Antibody Fv design against a putative quinol monooxygenase from Phenylobacterium sp.

Target sequence: MAVIGLAVLLPSAEGRDAVMKALRDAVPKFHAEAGCELYALHESGDEIVIIEKFTDTASLDLHASGEALKAMRRAMKGLVEVKRSEVLNPLPIGGDAGVL

Starting heavy and light chains, each numbered sequentially: VH: DVQLQESGPSLVKPSQTLSLTCSVTGDTEKVDAWSWIRKFPGNRLEYMGYVSEDSSALYNPSLKSRISITRDTSKNQYYLDLNSVTTEDTATYYCANLHLDYWGQGTLVTVSA VL: DIVLTQSPATLSVTPGNSVSLSCRASQSVSKHLHWYQQKSHESPRLLIKFASQLESGIPSRFSGSGSGTDFTLSINSVETEDFGMYFCQQFSRFPFTFGGGTKLEIK

A model of the two together, with the target as the first chain:
């Protein structure tokens, strides 16, 4: 039912500040989108790792086709490499602590 | 601007398949996912489903396995097939984007013997 | 499915007066509710998005309020071009659903 996403972004050294600004501008808009339960930024070395949770496939598709994401992609064009972008299949083990 | 236009038959016999086409022109890059909606006599609206940019589709469970929504990316055309129609499928059919801010003009389809 | 119940079904008003239309959801939709106008022989027209955000090109006499389960569309000083059908629509949970509509007609 819930859809879990993983995105791994690698900004260029020159583009890192602009990529972070684009994310700071966009992420609150993502949080307001229907069915967005989590959109959380992380750093791992030079990479930005994003963990996402949406209520259902339709909510993810609304996000994927939404103007906020399109605007973010325009602001980051040429400044970032998408290393991974995946929908994850949960393997729930245990109770609430085993699921996002 | 984006323009959406429905086309297809205005009359379909019971038990046949209703097939409609949505043609998209203008700023086609603004519309990534394509919905079909219908309005029954009496002004009840039903969201039927959509096809996404990757050609996967999601359907209203009320239509079960009768519905298919597909796309031809080379033509900017999107299709609705509704199988085994009855008189209760008589409605005005609209195509729209997933966000429902761009709508076609609608086409009335009557299901009658 | 989330059921949207609109009331009243028909609302008769003299131009120049103000009206409010109600939409109630069977469960919370947060602010993920749109309002549409549909005149005879036309496609639906988006008026209000996200419960309260006026769509570009829509007159400021239209406004929306509410969150969760109770939503209101208000029309200040109704004009003759405002008569027609009004629908609320939720996009919080699939399948997306519409209210039964309110017909706004001249008194």
């Amino acid at each position: 039912m819930a859809v879990i996403g993983l995105a791994v972004l690698l900004p260029s050294a020159e583009g890192r500040d602009a990529v972070m600004k684009a994310l700071r501008d966009a992420v609150p808009k993502f949080h307001a989108e229907a069915g967005c339960e989590l959109y959380a930024l992380h750093e791992s070395g030079d990479e930005i790792v994003i963990i996402e949770k949406f209520t259902d496939t339709a909510s993810l598709d609304l996000h994927a086709s939404g103007e906020a994401l399109k605007a973010m992609r325009r602001a980051m064009k040429g400044l970032v490499e998408v290393k991974r972008s995946e929908v994850l299949n949960p393997l729930p083990i245990g109770g609430d602590a085993g699921v996002l | 601007d984006v323009q959406l236009q429905e086309s297809g038959p205005s009359l379909v016999k019971p038990s046949q398949t209703l097939s409609l086409t949505c043609s998209v022109t203008g700023d086609t890059e603004k519309v990534d996912a394509w919905s079909w909606i219908r309005k029954f006599p009496g002004n009840r609206l039903e969201y039927m489903g959509y096809v996404s940019e990757d050609s996967s589709a999601l359907y209203n469970p009320s239509l079960k396995s009768r519905i298919s929504i597909t796309r031809d990316t080379s033509k900017n055309q999107y299709y609705l097939d509704l199988n085994s129609v009855t008189t209760e499928d008589t409605a005005t059919y609209y195509c729209a984007n997933l966000h429902l801010d761009y709508w076609g003009q609608g086409t009335l389809v009557t299901v009658s013997a | 499915d989330i059921v949207l119940t609109q009331s009243p079904a028909t609302l008769s008003v003299t131009p120049g007066n103000s009206v409010s239309l109600s939409c109630r959801a069977s469960q919370s939709v947060s602010k993920h509710l749109h309002w549409y106008q549909q005149k005879s022989h036309e496609s639906p027209r988006l008026l209000i998005k996200f419960a309260s955000q006026l769509e570009s090109g829509i007159p400021s006499r239209f406004s929306g309020s509410g969150s969760g389960t109770d939503f209101t569309l208000s029309i200040n000083s109704v004009e003759t071009e405002d008569f027609g059908m009004y629908f609320c629509q939720q996009f919080s949970r699939f399948p997306f659903t519409f209210g039964g509509g309110t017909k706004l007609e001249i008194k």

All structures and effects described here are computed predictions, not experimental measurements.

1. Heavy Val31 and Ser56 have no steady hold on the target, so what do Val31→Trp and Ser56→Glu do? The pair is predicted to improve binding, and the variant becomes the incumbent, the design that following steps build on and are compared with. Trp31 packs on target Arg73, while Glu56 finds no lasting partner. Heavy Glu29 now meets target Lys70, and heavy Asp32 stops packing on target Ser65. A broad aromatic ring suits arginine's flat, charged end, which may explain the gain.

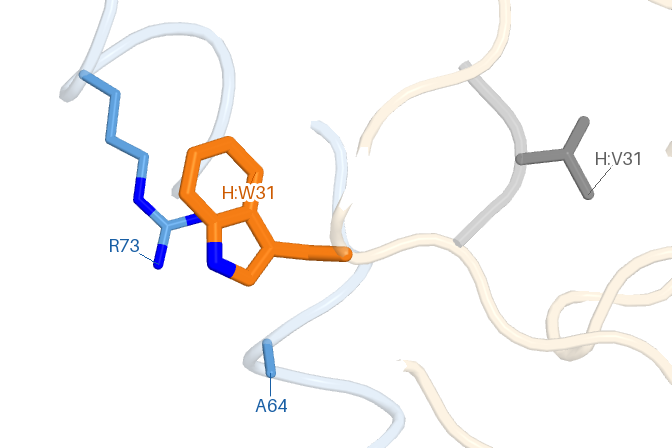
Heavy Val31→Trp is shown by target Ala64 and Arg73, with the old side chain gray, the new one orange and the target's residues blue. In every panel, a dashed line is a polar contact in that particular model; the text goes by what most predictions agree on, which may be fewer bonds.

2. Heavy Trp31 rests on target Arg73, heavy Leu58 on target Ala58, and heavy His99 packs and hydrogen-bonds with target Leu62 and Ser65. How do Trp31→Asp, Leu58→Arg and His99→Phe fare? They rank far lower and are dropped. No reliable complex is predicted, so new contacts are unknown. Phenylalanine cannot supply histidine's hydrogen bonds, one possible cause among several.

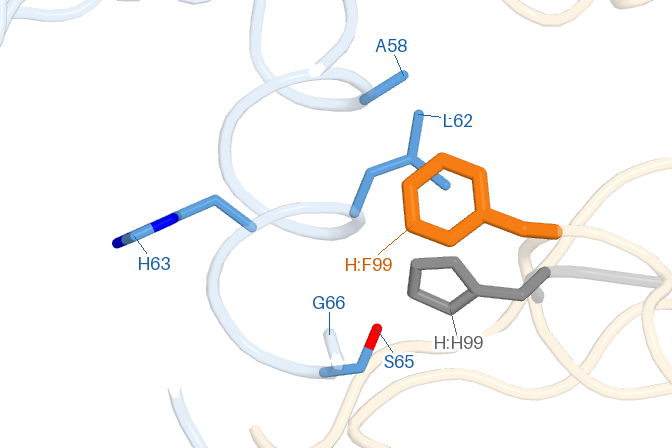
Heavy His99→Phe is shown with target Leu62, Ser65 and Gly66.

3. What follows from heavy His99→Tyr and light Phe96→Tyr, where the histidine bonds to target Leu62 and Ser65 and the phenylalanine packs on target Ala58 and Leu62? The variant comes out far behind in the prediction, and the incumbent stays. Its placement is uncertain. Both substitutions add bulk near target Leu62, where there may be little room for a hydroxyl.

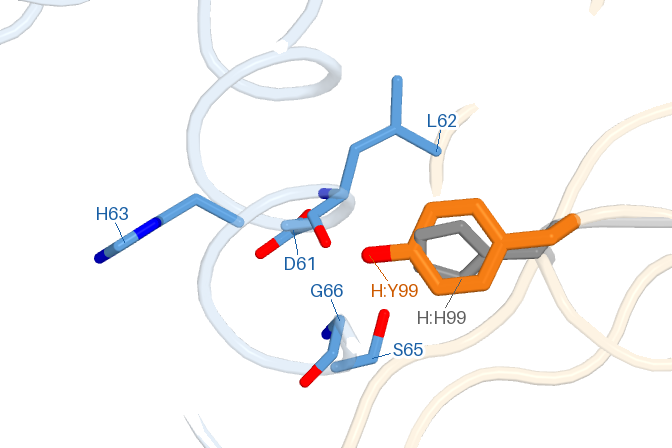
Heavy His99→Tyr appears beside target Asp61, Leu62 and Ser65.

4. Heavy Asp32 forms a salt bridge with target Lys70, and heavy Ala33 grazes target Ser65. Light His32 packs on target Glu33 and Ala34 and bonds to the backbone of target Ala32 and Ala34. What of heavy Asp32→Tyr, heavy Ala33→Thr and light His32→Ala? They are predicted to diminish binding greatly and are discarded. Tyr32 only brushes Lys70, heavy Glu29 leaves it, Thr33 holds nothing, and light Ala32 keeps only target Ala34. Losing the charge pair and the ring probably outweighs a new bond from the light Phe94 backbone to target Asp56.

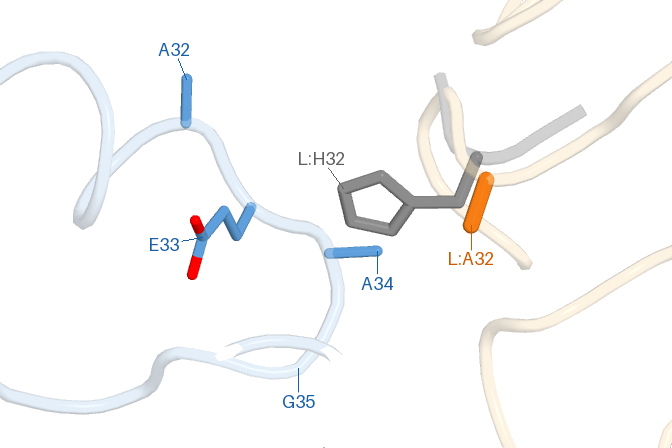
Light His32→Ala is shown against target Ala32, Glu33 and Ala34.

5. Heavy Tyr50 packs on target Ala58 and Asp61 and hydrogen-bonds to the latter, heavy His99 holds target Leu62 and Ser65, and light Arg93 skims target Asp56. Where do Tyr50→Lys, His99→Met and Arg93→Gln rank? Far lower, leaving the incumbent in place. The modelled docking is unreliable. Lysine could in principle pair with Asp61, but flexible chains may be poor replacements for rings that both pack and bond.

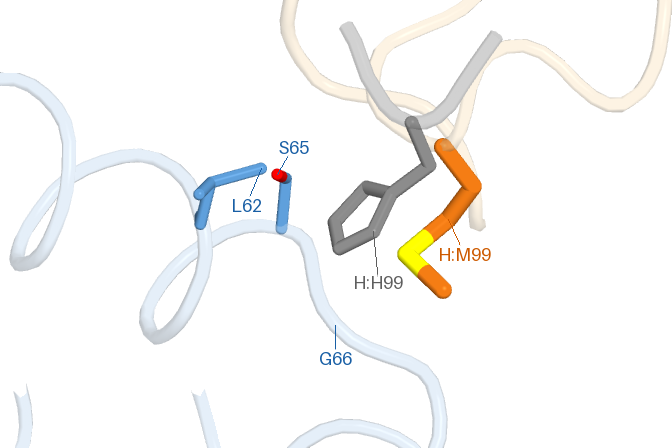
Heavy His99→Met is drawn with target Leu62, Ser65 and Gly66.

6. Heavy Trp31 covers target Arg73, heavy His99 meets target Leu62 and Ser65, and light Phe91 lies on target Ala34. What is the effect of Trp31→Val, His99→Gly and Phe91→Ala? The set is predicted to be very harmful and is not kept. No trustworthy arrangement emerges, plausibly because removing these rings strips away too much contact surface.

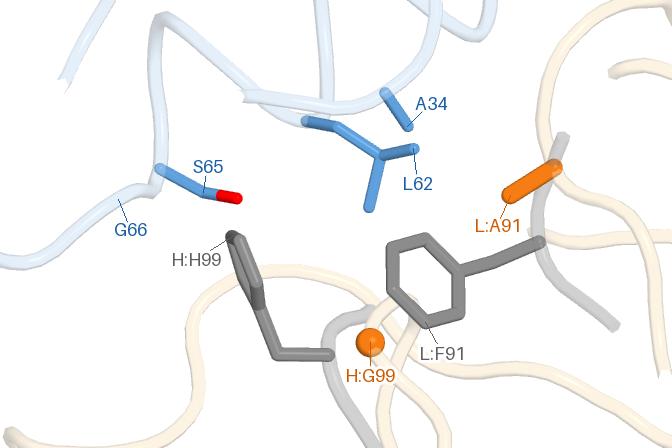
Heavy His99→Gly and light Phe91→Ala are shown with target Ala34, Leu62 and Ser65.

7. How does the design respond to heavy Tyr50→Leu, heavy Leu98→Ala and light Phe94→Met, at residues that together cover target Ala58, Asp61 and Leu62? Binding is predicted to be severely impaired, so the incumbent stands. The new contacts cannot be read with confidence. Leucine lacks the hydroxyl that bonds to Asp61, and alanine may leave a gap over Leu62.

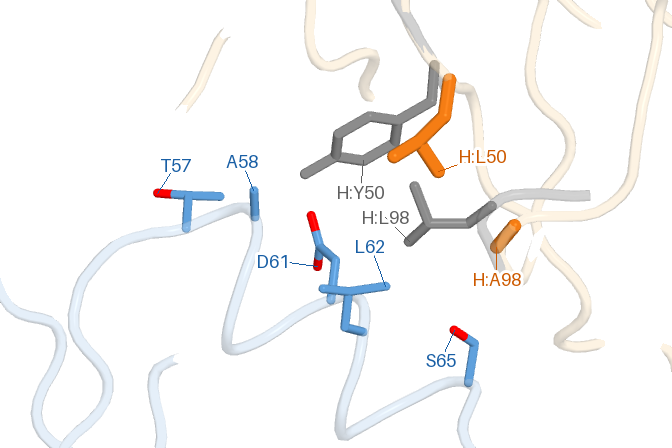
Heavy Tyr50→Leu and Leu98→Ala appear with target Ala58, Asp61 and Leu62.

8. Heavy Lys30 and light Ser30 lack steady contacts, while heavy Trp31 packs on target Arg73. What comes of heavy Lys30→Leu, heavy Trp31→Val and light Ser30→Lys? The variant ranks lower and is set aside. Leu30 grazes target Lys70, and Val31 and light Lys30 hold nothing. Heavy Glu29 loses Lys70, although heavy Asp32 regains target Ser65 and the light Phe94 backbone bonds to target Asp56. Read with step 1, this suggests that the tryptophan matters, though it never changes alone.

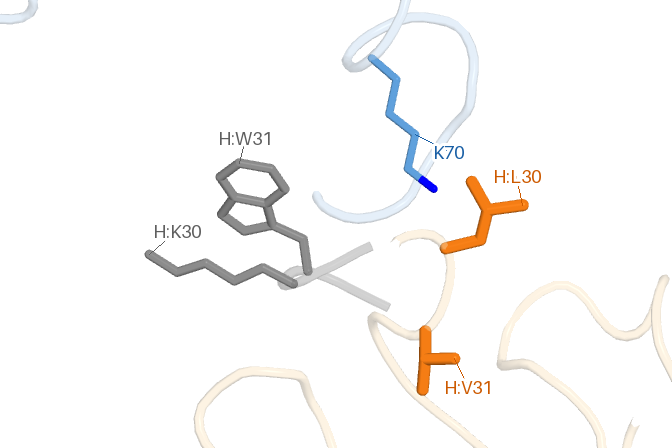
Heavy Trp31→Val and Lys30→Leu are shown near target Lys70.

9. Heavy Glu29 packs on target Lys70, heavy Ala57 has no steady partner, and light His32 packs and bonds along target Ala32 to Ala34. How do Glu29→Asp, Ala57→Pro and His32→Phe compare? They come out ahead in the prediction and form the new incumbent. Light Phe32 gives up the hydrogen bonds but packs on target Ala32, Glu33 and Ala34. Asp29 only skims Lys70, and Pro57 has no lasting contact. Together with step 4, this suggests that ring packing counts for more here than hydrogen bonding, although proline might also help by stiffening its loop.

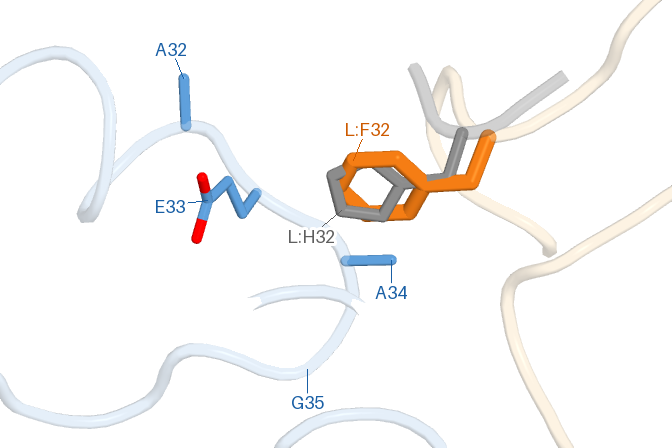
Light His32→Phe is drawn beside target Ala32, Glu33 and Ala34.

10. Heavy Ala33 brushes target Ser65, light Lys31 has no steady contact, and light Phe96 packs on target Ala58 and Leu62. What happens with Ala33→Thr, Lys31→Trp and Phe96→Trp? Predicted binding is sharply diminished, and none is retained. The binder has no dependable placement. Tryptophan may crowd the Phe96 site, but Thr33, also present in step 4, is another suspect.

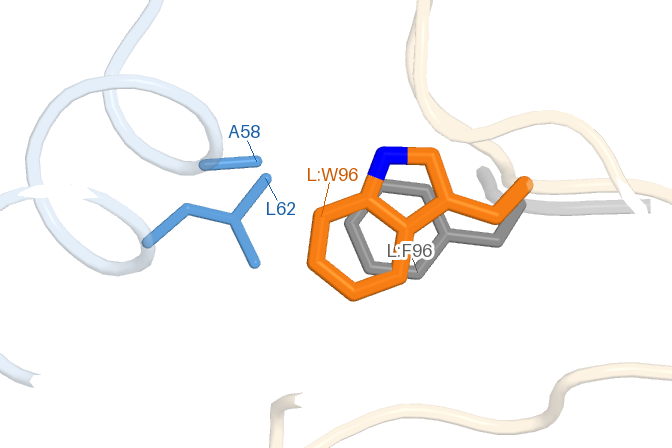
Light Phe96→Trp is shown with target Ala58 and Leu62.

11. With heavy Ser52 lacking a steady partner and light Phe94 resting on target Ala58, what do Ser52→Ala and Phe94→Tyr do? They are predicted to be harmless but bring no clear gain, so the incumbent remains. Ala52 holds nothing, while Tyr94 keeps Ala58 and bonds through its own backbone to target Asp56. Heavy His99 loses a bond to the backbone of target Ser65, which may offset that addition.

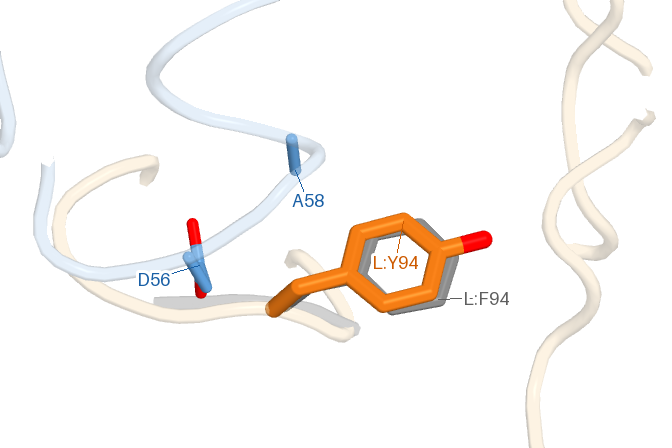
Light Phe94→Tyr appears with target Asp56 and Ala58.

12. Heavy Ser55 grazes target Asp61, heavy Leu98 packs on target Asp61 and Leu62, and light Phe94 on target Ala58. How do Ser55→Gly, Leu98→Val and Phe94→Ile perform? They rank much lower and are dropped. The complex is too uncertain to inspect. Valine and isoleucine remain hydrophobic, but may lack the reach and shape of the originals.

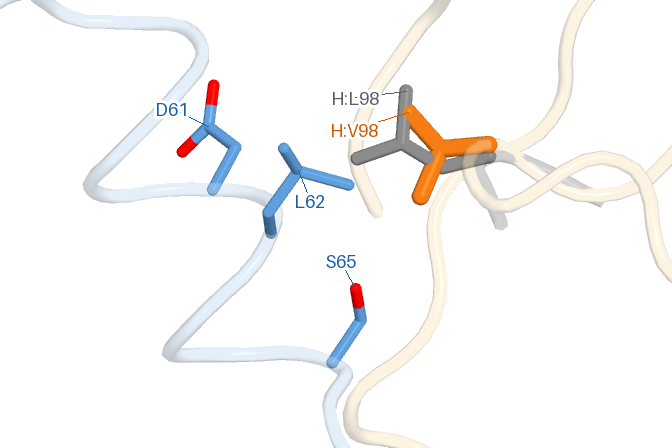
Heavy Leu98→Val is shown by target Asp61, Leu62 and Ser65.

13. Heavy Asp32 pairs with target Lys70, while heavy Leu98 and light Phe96 share target Leu62 and touch target Asp61 and Ala58, respectively. What results from Asp32→Glu, Leu98→Glu and Phe96→Leu? The variant falls far behind in the prediction, and the incumbent holds. No convincing pose is found. Glu98 would put a negative charge beside Asp61 and a hydrophobic patch, a likely liability.

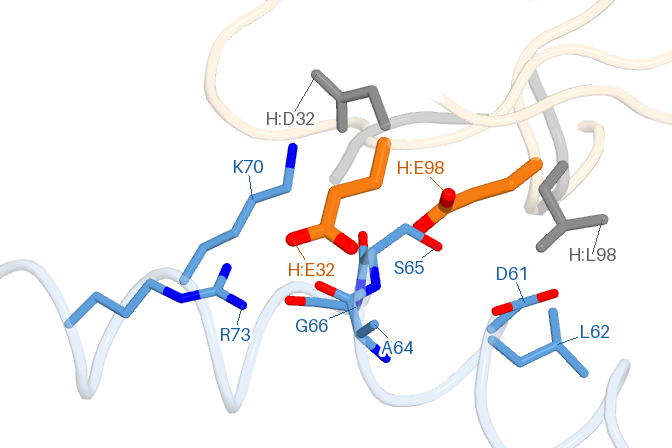
Heavy Leu98→Glu and Asp32→Glu are drawn with target Asp61, Leu62 and Lys70.

14. Heavy Asp54 has no steady contact, heavy Ser55 skims target Asp61, and light Phe94 lies on target Ala58. What about Asp54→Lys, Ser55→Thr and Phe94→Tyr? They are predicted to boost binding, and this variant becomes the incumbent. Lys54 has no lasting partner, Thr55 still skims Asp61, and Tyr94 and heavy His99 behave as in step 11. Those contacts do not explain the gain. Since step 11 is neutral, the heavy substitutions may contribute, perhaps through a more favorable charge near the acidic Asp61.

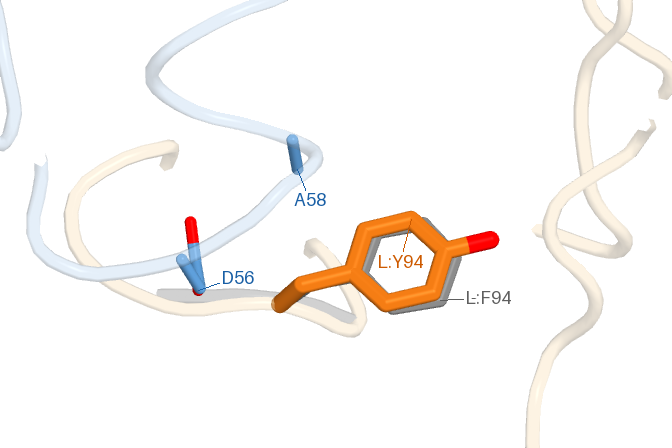
Light Phe94→Tyr is shown beside target Asp56 and Ala58.

15. None of heavy Lys30, heavy Ser52 and light Gln53 steadily touches the target, so how do Lys30→Ile, Ser52→Ala and Gln53→Glu fare? They rank about level and are not adopted. Of the new residues, only Ala52 grazes the target, at Asp61. Heavy Thr55 packs on target Thr57 and bonds to Asp61, and heavy His99 regains the target Ser65 backbone. Why these additions bring no advantage is unclear.

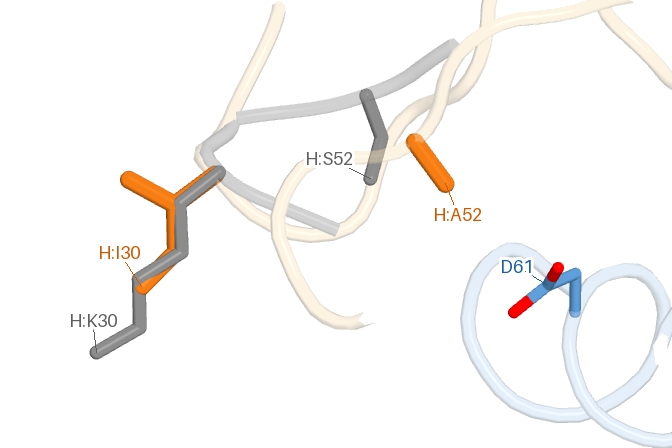
Heavy Ser52→Ala and Lys30→Ile appear with target Asp61.

16. What is the effect of heavy Thr28→Val, Lys30→Ile and Ser52→Ala, all at positions without steady contacts? Predicted binding is essentially unchanged, as is the incumbent. Val28 and Ile30 stay uninvolved, Ala52 brushes target Asp61, and the heavy Thr55 and His99 bonds of step 15 recur. Extra hydrophobicity probably offers little without a surface to cover.

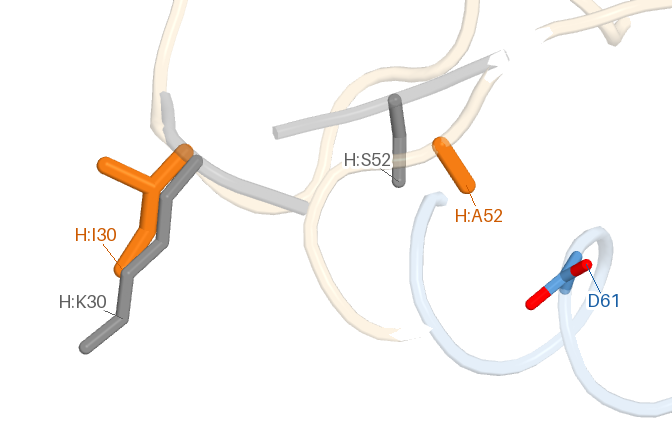
Heavy Ser52→Ala and Lys30→Ile are drawn with target Asp61.

17. Light Ser30 and Gln53 make no steady contacts, so where do Ser30→Lys and Gln53→Glu leave the design? It comes out even in the prediction, and the incumbent stays. Neither charge finds a target partner, which probably explains the lack of effect.

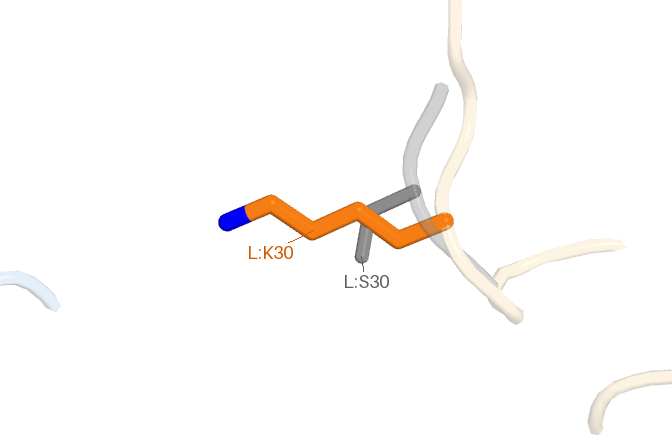
Light Ser30→Lys is shown with no target residue close enough to draw.

The best design is that of step 14, which ranks far higher than the start and has a confidently predicted interface. It carries heavy Glu29→Asp, Val31→Trp, Asp54→Lys, Ser55→Thr, Ser56→Glu and Ala57→Pro, with light His32→Phe and Phe94→Tyr.

Final sequences: VH: DVQLQESGPSLVKPSQTLSLTCSVTGDTDKWDAWSWIRKFPGNRLEYMGYVSEKTEPLYNPSLKSRISITRDTSKNQYYLDLNSVTTEDTATYYCANLHLDYWGQGTLVTVSA VL: DIVLTQSPATLSVTPGNSVSLSCRASQSVSKFLHWYQQKSHESPRLLIKFASQLESGIPSRFSGSGSGTDFTLSINSVETEDFGMYFCQQFSRYPFTFGGGTKLEIK

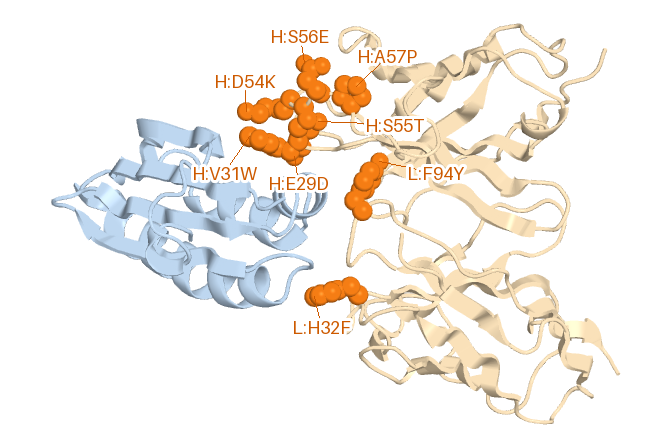
The whole final complex has the target in pale blue, the binder in pale orange and side chains that differ from the start as orange spheres.

The predictions favor close packing on the target's helical Ala58, Asp61, Leu62 and Ser65. Heavy Tyr50 and His99 supply rings that also hydrogen-bond, heavy Leu58 and Leu98 supply aliphatic packing, and light Phe96 and Tyr94 add aromatic cover. Around this core, the favored design has acidic heavy Asp29 and Asp32 forming salt bridges with target Lys70, and a large ring, heavy Trp31, on target Ala64 and Arg73. Aromatic light Phe32 and Phe91 cover the target loop at Glu33 and Ala34.

The predictions argue against replacing heavy Tyr50, Leu98 or His99 or light Phe96, and against stripping the outer rings. Every variant altering one of those core residues ranks far lower, though always alongside other substitutions, so individual blame remains an inference. Substitutions that do not reach the target generally appear to offer little.